Researcher: The target is the twitching motility protein PilT from Leptospira, possibly a single domain of it: MKVLVDTSVWIDHLRTPDLELIELLKQGLVLQHPFVIGELSLGRIQNKSDFLNNLRQLPESKIATHKEVFQFAEIRSLASSGIGWIDAHLLASCVISRSSLFTKDKSLRRTAESLSLHVQTKS

The starting binder is a nanobody: EVQLVESGGGLVQPGGSLTLSCAASGFTFSSFGMAWYRQAPGKKRELVAYINSGGKTGYMKSVKGRFTISRDNAKNSVYLQMNSLRAEDTAVYYCAAFSFLDRLSYWGQGTLVTVSS

Predicted starting complex, target first:
């Protein structure tokens, strides 16, 4: 199953390499999302231009329209989940792409689990 | 031609230590991430330890604190120091090289580690 990786996982991986992410990358299972790339572009990252260019070469997740995300958030009652708008976009993209979400943000992970979208982490 | 040649495998008692080495040639070693994988009989190959080109490391949960990956860019070599070895660590250990986001990967032929009394 393809896996969409959020900003929190990318940032943590650059500091402390995540073996699960490395395996997903090797298997060709990782999707990128333009909003995640956008968030990373605003941060402090060593060799940022090269890093972002490499991310853009990953397969792109399907992207929900704003209207689709509004409907998704209402139907799934996301309003009090403690997640932001970009998080809702990532979850909607996972539904559309039939992918899982890999995140280290607690609120987003809990929400993804409740939707059966969270990637299983082992070791 | 790219070559990754593992060495240092052997028979060791539980609780013992062993150092694996991997000599690399045929590519710009300092720009690649390096890893050790292992495969026990009848099991899937699993990533044990990874070291990026900048020296940052990651480990699988069952070996963290017992195994240490390191690299020497001057010698084009990567090492795995294995301490407090257990029977479950018995496997063929493979050296691997990765570009960022795994667009290029190279593999060694493996070295056998047997942990048995």
């Amino acid at each position: 199953m393809k896996v969409l990786v959020d900003t929190s996982v990318w940032i943590d991986h650059l500091r402390t390499p995540d073996l699960e992410l490395i395996e997903l990358l090797k298997q060709g299972l990782v999707l990128q999302h333009p909003f995640v790339i956008g968030e990373l572009s605003l941060g402090r990252i060593q060799n940022k231009s090269d890093f972002l260019n490499n991310l853009r070469q990953l397969p792109e997740s399907k992207i929900a329209t704003h209207k689709e995300v509004f409907q998704f958030a209402e139907i799934r009652s996301l309003a009090s989940s403690g997640i932001g708008w970009i998080d809702a976009h990532l979850l909607a993209s996972c539904v559309i792409s039939r992918s899982s979400l890999f995140t280290k943000d607690k609120s987003l992970r809990r929400t993804a689990e409740s939707l059966s979208l969270h990637v299983q982490t082992k070791s | 031609e790219v070559q990754l040649v593992e060495s240092g495998g052997g028979l060791v008692q539980p609780g013992g230590s062993l150092t694996l080495s991997c000599a690399a040639s045929g590519f710009t070693f300092s720009s690649f991430g390096m890893a050790w994988y292992r495969q026990a009989p009848g099991k899937k190959r699993e990533l044990v330890a990874y070291i990026n080109s900048g020296g940052k490391t990651g480990y699988m949960k069952s070996v963290k604190g017992r195994f240490t990956i390191s690299r020497d860019n001057a010698k084009n070599s990567v090492y795995l120091q294995m301490n407090s070895l257990r029977a479950e660590d018995t496997a063929v250990y493979y050296c691997a090289a990765f570009s960022f986001l795994d667009r290029l990967s190279y593999w060694g032929q493996g070295t056998l580690v047997t942990v048995s009394s």

Where do they meet?

Modeller: Numbering runs sequentially along each chain, without an antibody scheme. The binder's framework and CDR2 cover target Pro17 and the helical residues Leu19, Ile22 and Glu23. Its CDR3 reaches target Leu25 and Lys26 and another helical patch around Phe51 and Asn54. All structures and binding effects here come from computation rather than experiment.

Researcher: What does p.Phe98Leu do in the first round?

Modeller: Binder Phe98, in CDR3, rests against target Lys26. With leucine, the design is expected to be a stronger binder, and the replacement is kept. Leu98 only grazes target Ile22, while binder Asp102 loses its hydrogen bond to the Lys26 backbone and binder Trp107 loses contact with that lysine. The contacts don't explain the gain, though the ring may have crowded this spot.

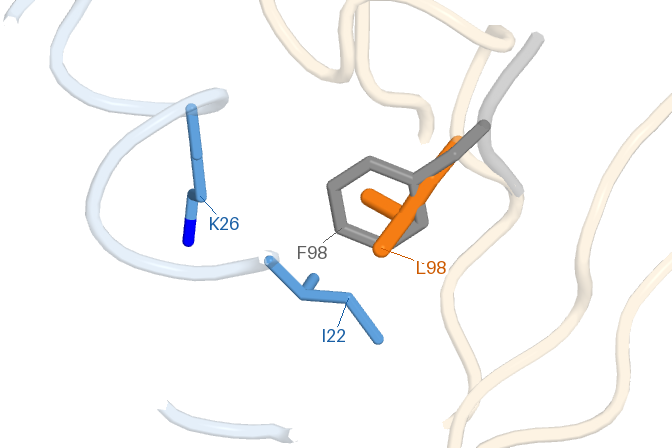
The p.Phe98Leu replacement, with the old side chain gray, the new one orange, and target Ile22 and Lys26 blue. Each close-up shows one of several predicted models, with close polar atoms joined by dashes; the text follows the consensus of the predictions, so the two can differ.

Researcher: And p.Lys56Asn together with p.Tyr59Leu, in CDR2?

Modeller: Binder Lys56 lies against target Pro17, and Tyr59 skims target Leu19. The pair is expected to give a stronger binder and is carried forward. Asn56 contacts target Arg15 and Pro17 and hydrogen-bonds to the Arg15 backbone, while Leu59 remains marginal. Binder Asn52 gains a hydrogen bond to the target's Leu14 backbone, and binder Leu101 meets target Leu25. A short, neutral side chain may suit this arginine-bearing loop, but neither replacement can be credited alone.

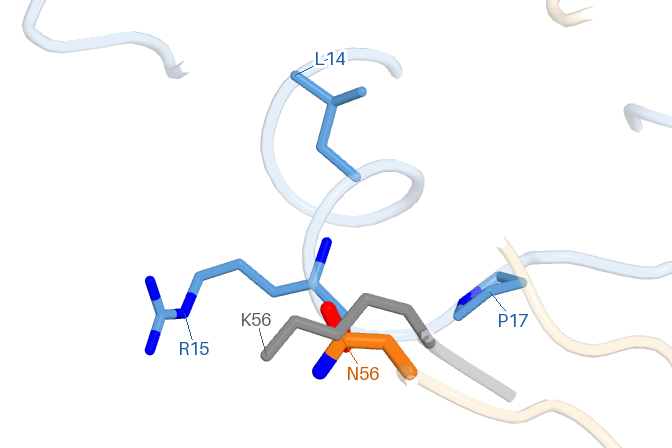
The p.Lys56Asn replacement beside target Leu14, Arg15 and Pro17.

Researcher: What about p.Asp102Glu?

Modeller: Binder Asp102, in CDR3, leans on target Lys26. Predicted binding is about the same, so aspartate stays. The longer glutamate finds no lasting contact, although binder Tyr37 now reaches Lys26. An acid here apparently draws little benefit from the nearby lysine.

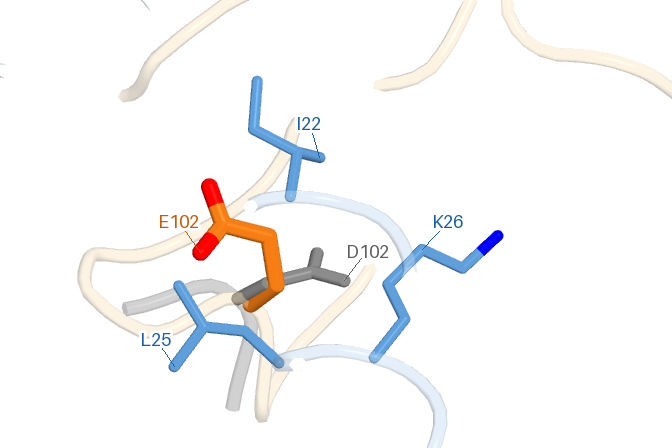
The p.Asp102Glu replacement with target Ile22, Leu25 and Lys26.

Researcher: And p.Asp102Ala at the same position?

Modeller: Again the starting point is aspartate against target Lys26. This variant is expected to be a stronger binder and becomes the best design so far. Ala102 nestles against target Leu25 and Lys26, and binder Tyr37 gains packing with target Glu23. A methyl group probably suits the leucine and the lysine's hydrocarbon stem better than either acid does.

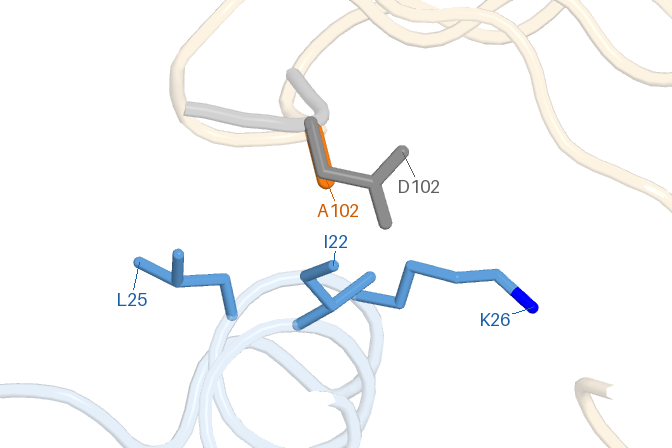
The p.Asp102Ala replacement with target Ile22, Leu25 and Lys26.

Researcher: How does p.Tyr50Phe compare with that design?

Modeller: Binder Tyr50, in CDR2, lies across target Pro17 and Ile22. The variant is expected to bind about equally well, and tyrosine is retained. Phenylalanine covers the same residues, suggesting that the ring does the work on this nonpolar patch and the hydroxyl adds little.

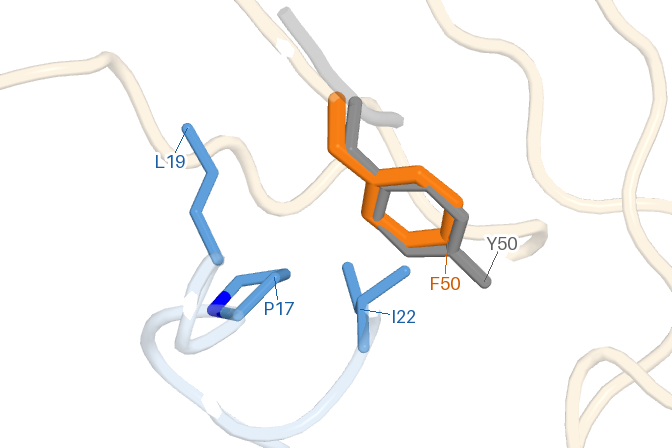
The p.Tyr50Phe replacement near target Pro17, Leu19 and Ile22.

Researcher: What happens with p.Leu59Met?

Modeller: Binder Leu59 only brushes target Leu19. No real change in binding is predicted, so leucine stays. Methionine is just as peripheral, which probably leaves little to distinguish these hydrophobic side chains.

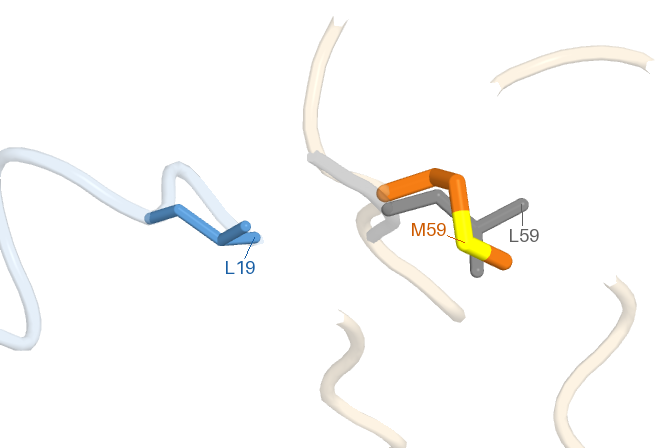
The p.Leu59Met replacement beside target Leu19.

Researcher: Back in CDR3, what does p.Arg103Gly do?

Modeller: Binder Arg103, which initially hydrogen-bonds to target Asn54, bonds to target Gln57 in the best design so far. The glycine variant is expected to be a weaker binder and is dropped. Gly103 has no persistent contact with the target. Losing the long hydrogen-bond donor may be the cost, and glycine may also loosen the loop.

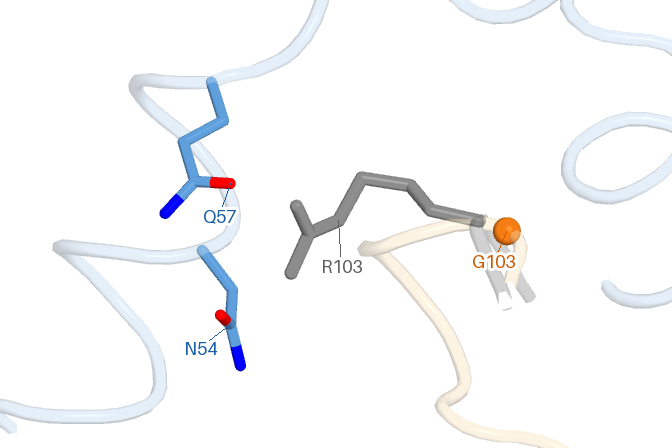
The p.Arg103Gly replacement with target Asn54 and Gln57.

Researcher: How does the round with p.Asn52Trp go?

Modeller: Binder Asn52, in CDR2, hydrogen-bonds to the target's Leu14 backbone and touches Pro17. A much weaker binder is expected, so asparagine remains. Tryptophan bonds instead to the backbone of target His13 and lies against His13 and Pro17. It still makes contacts, but its bulk may fit poorly where a small amide approaches the target backbone.

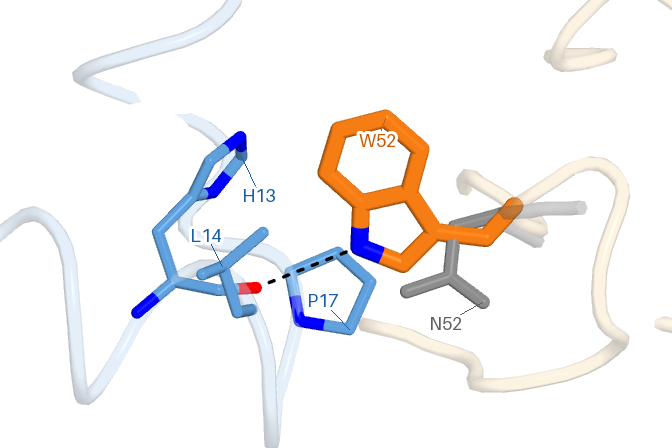
The p.Asn52Trp replacement near target His13, Leu14 and Pro17.

Researcher: What about p.Leu98Tyr?

Modeller: Binder Leu98 now lightly touches target Ile22 and Lys26. Tyrosine is expected to make a much weaker binder and is rejected, even though it presses more fully against both residues. With phenylalanine also ranking below leucine, the likely lesson is that an aromatic ring is too bulky here. More contact need not mean a better fit.

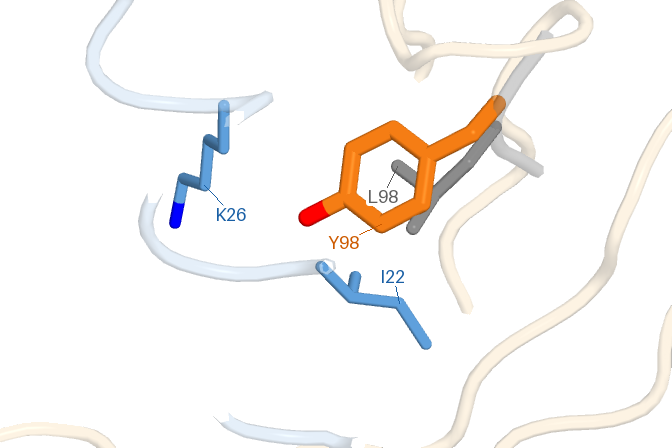
The p.Leu98Tyr replacement with target Ile22 and Lys26.

Researcher: And p.Thr57Ser, in CDR2?

Modeller: Binder Thr57 sits at the fringe of target Thr16 and Pro17. Expected binding is essentially unchanged, and threonine stays. Serine makes the same glancing contacts, so threonine's extra methyl group seems to matter little.

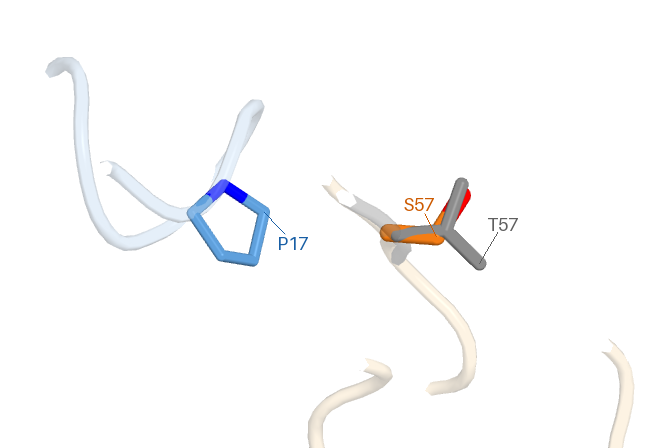
The p.Thr57Ser replacement beside target Pro17.

Researcher: What comes of p.Arg103Tyr?

Modeller: This replaces the binder arginine that hydrogen-bonds to target Gln57. The result is expected to be a weaker binder, so it is set aside. Tyr103 loses that bond and merely skims target Asn54. A rigid ring probably cannot place its donor group where the flexible arginine does.

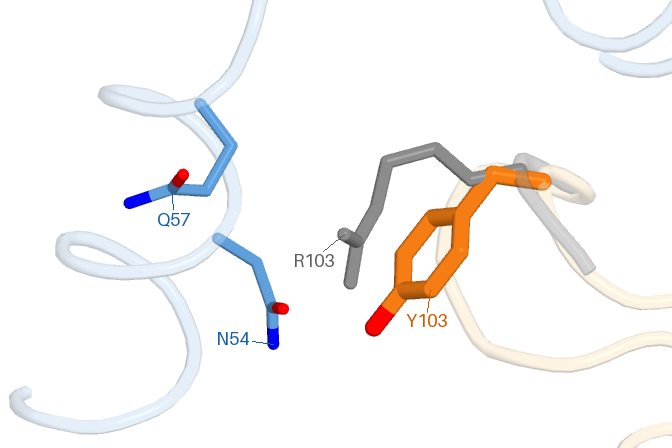
The p.Arg103Tyr replacement with target Asn54 and Gln57.

Researcher: How does p.Ala102Pro fare?

Modeller: Binder Ala102 sits against target Leu25 and Lys26. With proline, the design is expected to be a much weaker binder, and alanine is kept. Pro102 holds only Lys26. Binder Phe100 leaves target Leu14 and gains Leu55 and Leu58, binder Leu101 loses target Asn54, and binder Asn52 loses target Pro17. Proline's constrained backbone plausibly reshapes CDR3 and shifts how the whole binder sits.

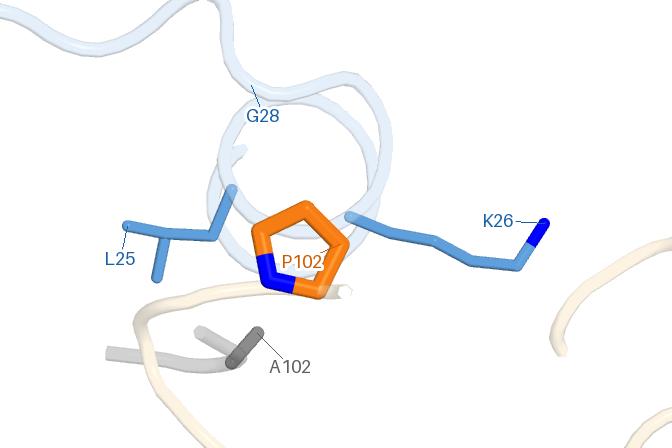
The p.Ala102Pro replacement, with the old binder laid onto the new pose, near target Leu25, Lys26 and Gly28.

Researcher: What about p.Gly58Ile combined with p.Phe100Gln?

Modeller: Binder Gly58, in CDR2, grazes target Pro17 and Leu19, while Phe100, in CDR3, contacts target Leu14, Phe51 and Asn54. The combination is expected to be a much weaker binder and is discarded. Ile58 just reaches target Thr16, and Gln100 keeps Phe51 and hydrogen-bonds to Asn54. Binder Tyr37 and Leu47 both lose their packing against target Glu23. Added bulk at 58 may displace the framework, but this round cannot separate the replacements.

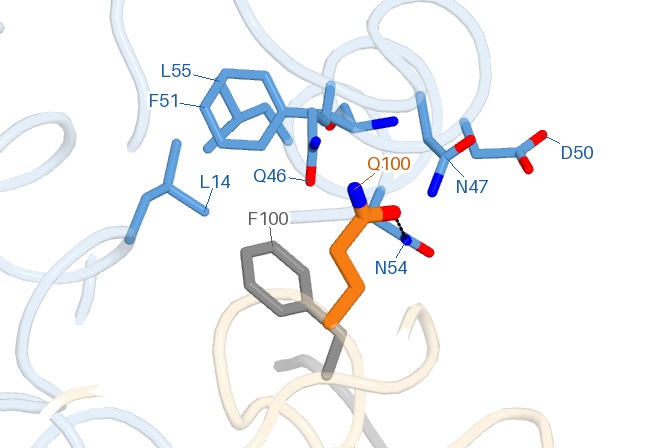
The p.Phe100Gln replacement among target Leu14, Gln46, Asn47, Asp50, Phe51, Asn54 and Leu55.

Researcher: And p.Arg103Lys?

Modeller: The contact at stake is again binder Arg103's hydrogen bond to target Gln57. Lysine is expected to give a comparable binder, so arginine stays. Lys103 makes the same bond, which suggests that either long, positively charged donor can serve.

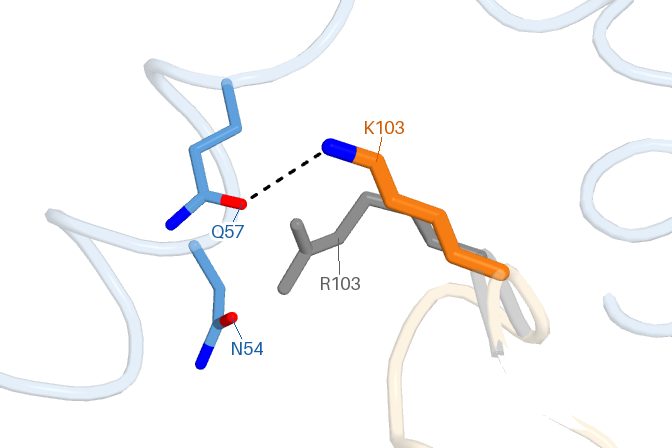
The p.Arg103Lys replacement with target Asn54 and Gln57.

Researcher: What does p.Gly58Leu do by itself?

Modeller: Binder Gly58 has only faint contact with target Pro17 and Leu19. The leucine variant is expected to be a far weaker binder, and glycine remains. The new side chain settles against Leu19, but binder Leu47 loses that residue, and binder Tyr37 loses both its hydrogen bond and its packing with target Glu23. A bulky residue here seems to wedge the framework away from the helix, consistent with the isoleucine round.

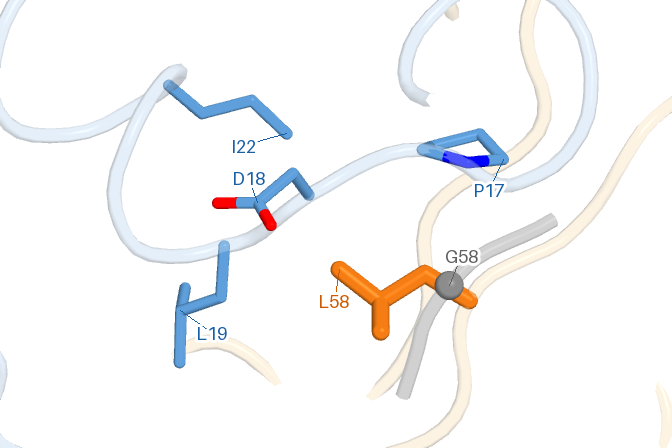
The p.Gly58Leu replacement near target Pro17, Asp18, Leu19 and Ile22.

Researcher: How about p.Phe100Pro with p.Arg103Asn?

Modeller: Binder Phe100 rests on target Leu14, Phe51 and Asn54, and Arg103 bonds to target Gln57. Predicted binding is about level with the best design so far, which stands. Yet Pro100 scarcely reaches Asn54, and Asn103 has no stable partner. The contacts don't explain this result, and it cautions against treating either the ring or the Gln57 bond as indispensable.

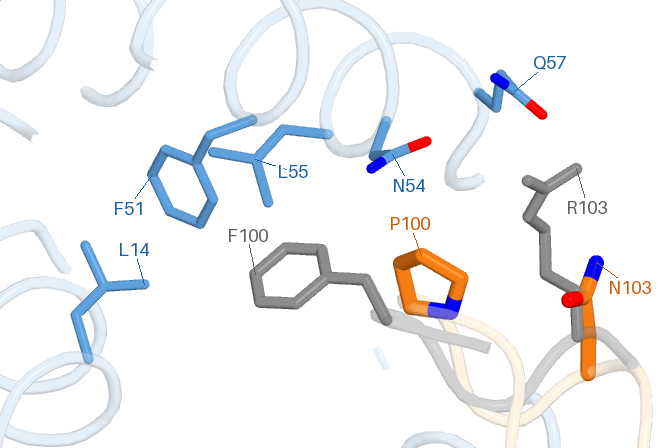
The p.Phe100Pro and p.Arg103Asn replacements with target Leu14, Phe51, Asn54, Leu55 and Gln57.

Researcher: What happens with p.Asn56Leu?

Modeller: Binder Asn56 contacts target Arg15 and Pro17, and its backbone hydrogen-bond partner is now target Leu14. A binder of similar strength is expected, so asparagine stays. Leu56 keeps the packing without the bond, while binder Asn52 loses its own bond to Leu14 and binder Phe100 loses contact with it. Nonpolar contact with the loop may offset those losses.

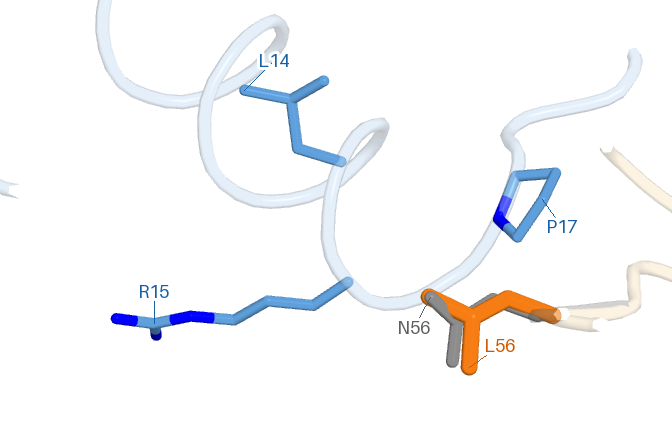
The p.Asn56Leu replacement beside target Leu14, Arg15 and Pro17.

Researcher: And p.Tyr50Glu together with p.Arg103Thr?

Modeller: Binder Tyr50 covers target Pro17 and Ile22, and Arg103 bonds to target Gln57. This pair is expected to make a much weaker binder and is not kept. The binder's placement is too uncertain to describe new contacts. Putting a charge on a nonpolar patch could be costly, as could shortening residue 103, but their shares are unknown.

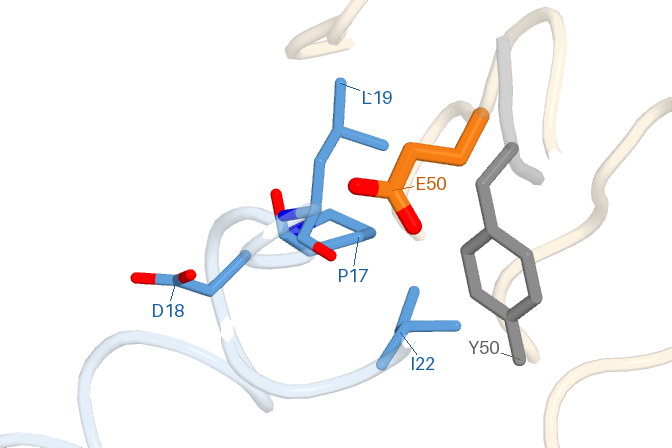
The p.Tyr50Glu replacement near target Pro17, Asp18, Leu19 and Ile22.

Researcher: What about p.Asn56Leu paired with p.Phe100Leu?

Modeller: Binder Asn56 bonds to the target's Leu14 backbone and touches Arg15 and Pro17, while binder Phe100 meets target Leu14, Phe51 and Asn54. The pair is expected to bind about as well, and neither replacement is adopted. Leu56 keeps Arg15 and Pro17, Leu100 lies against target Asp50 and Asn54, and binder Asn52 loses its Leu14 bond and Pro17 contact. Since p.Asn56Leu alone is neutral, position 100 appears to tolerate leucine too.

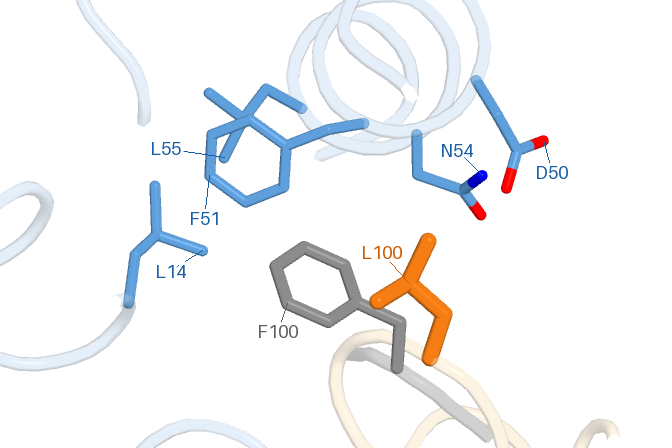
The p.Phe100Leu replacement with target Leu14, Asp50, Phe51, Asn54 and Leu55.

Researcher: Which design ranks best overall?

Modeller: The one carrying p.Lys56Asn, p.Tyr59Leu, p.Phe98Leu and p.Asp102Ala. It is expected to be a much stronger binder than the starting design, and its interface is predicted with confidence. Its sequence is: EVQLVESGGGLVQPGGSLTLSCAASGFTFSSFGMAWYRQAPGKKRELVAYINSGGNTGLMKSVKGRFTISRDNAKNSVYLQMNSLRAEDTAVYYCAALSFLARLSYWGQGTLVTVSS

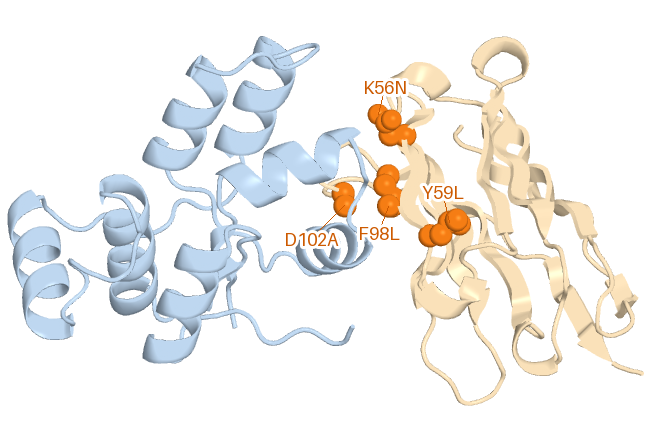
The whole final complex, with the target pale blue, the binder pale orange, and the side chains that differ from the start as orange spheres.

Researcher: What does this target want from a binder?

Modeller: The predictions favor a framework seated closely on the target helix, with binder Tyr37 hydrogen-bonding to target Glu23 and binder Leu47 against target Leu19, Ile22 and Glu23. Glycine at binder position 58 appears to leave room for that. Elsewhere in CDR2, they favor an aromatic ring at 50 over target Pro17 and Ile22, a compact asparagine at 52 near the target's Leu14 backbone, and asparagine or leucine at 56 against target Arg15 and Pro17. Binder positions 57 and 59 tolerate conservative replacements.

In CDR3, they favor leucine over an aromatic ring at 98, and alanine at 102 against target Leu25 and Lys26. Binder Phe100 and Leu101 cover the patch around target Asn54, although position 100 shows some latitude. Arginine or lysine at 103 reaches target Gln57 and is preferred to glycine or tyrosine, though asparagine is tolerated alongside Pro100.

The changes to avoid, according to the predictions, are bulk at binder positions 52 and 58, tyrosine at 98, proline at 102, and glutamate at 50 combined with threonine at 103. A side chain that gains contacts of its own can still weaken predicted binding, so the fit of its neighbors deserves equal attention.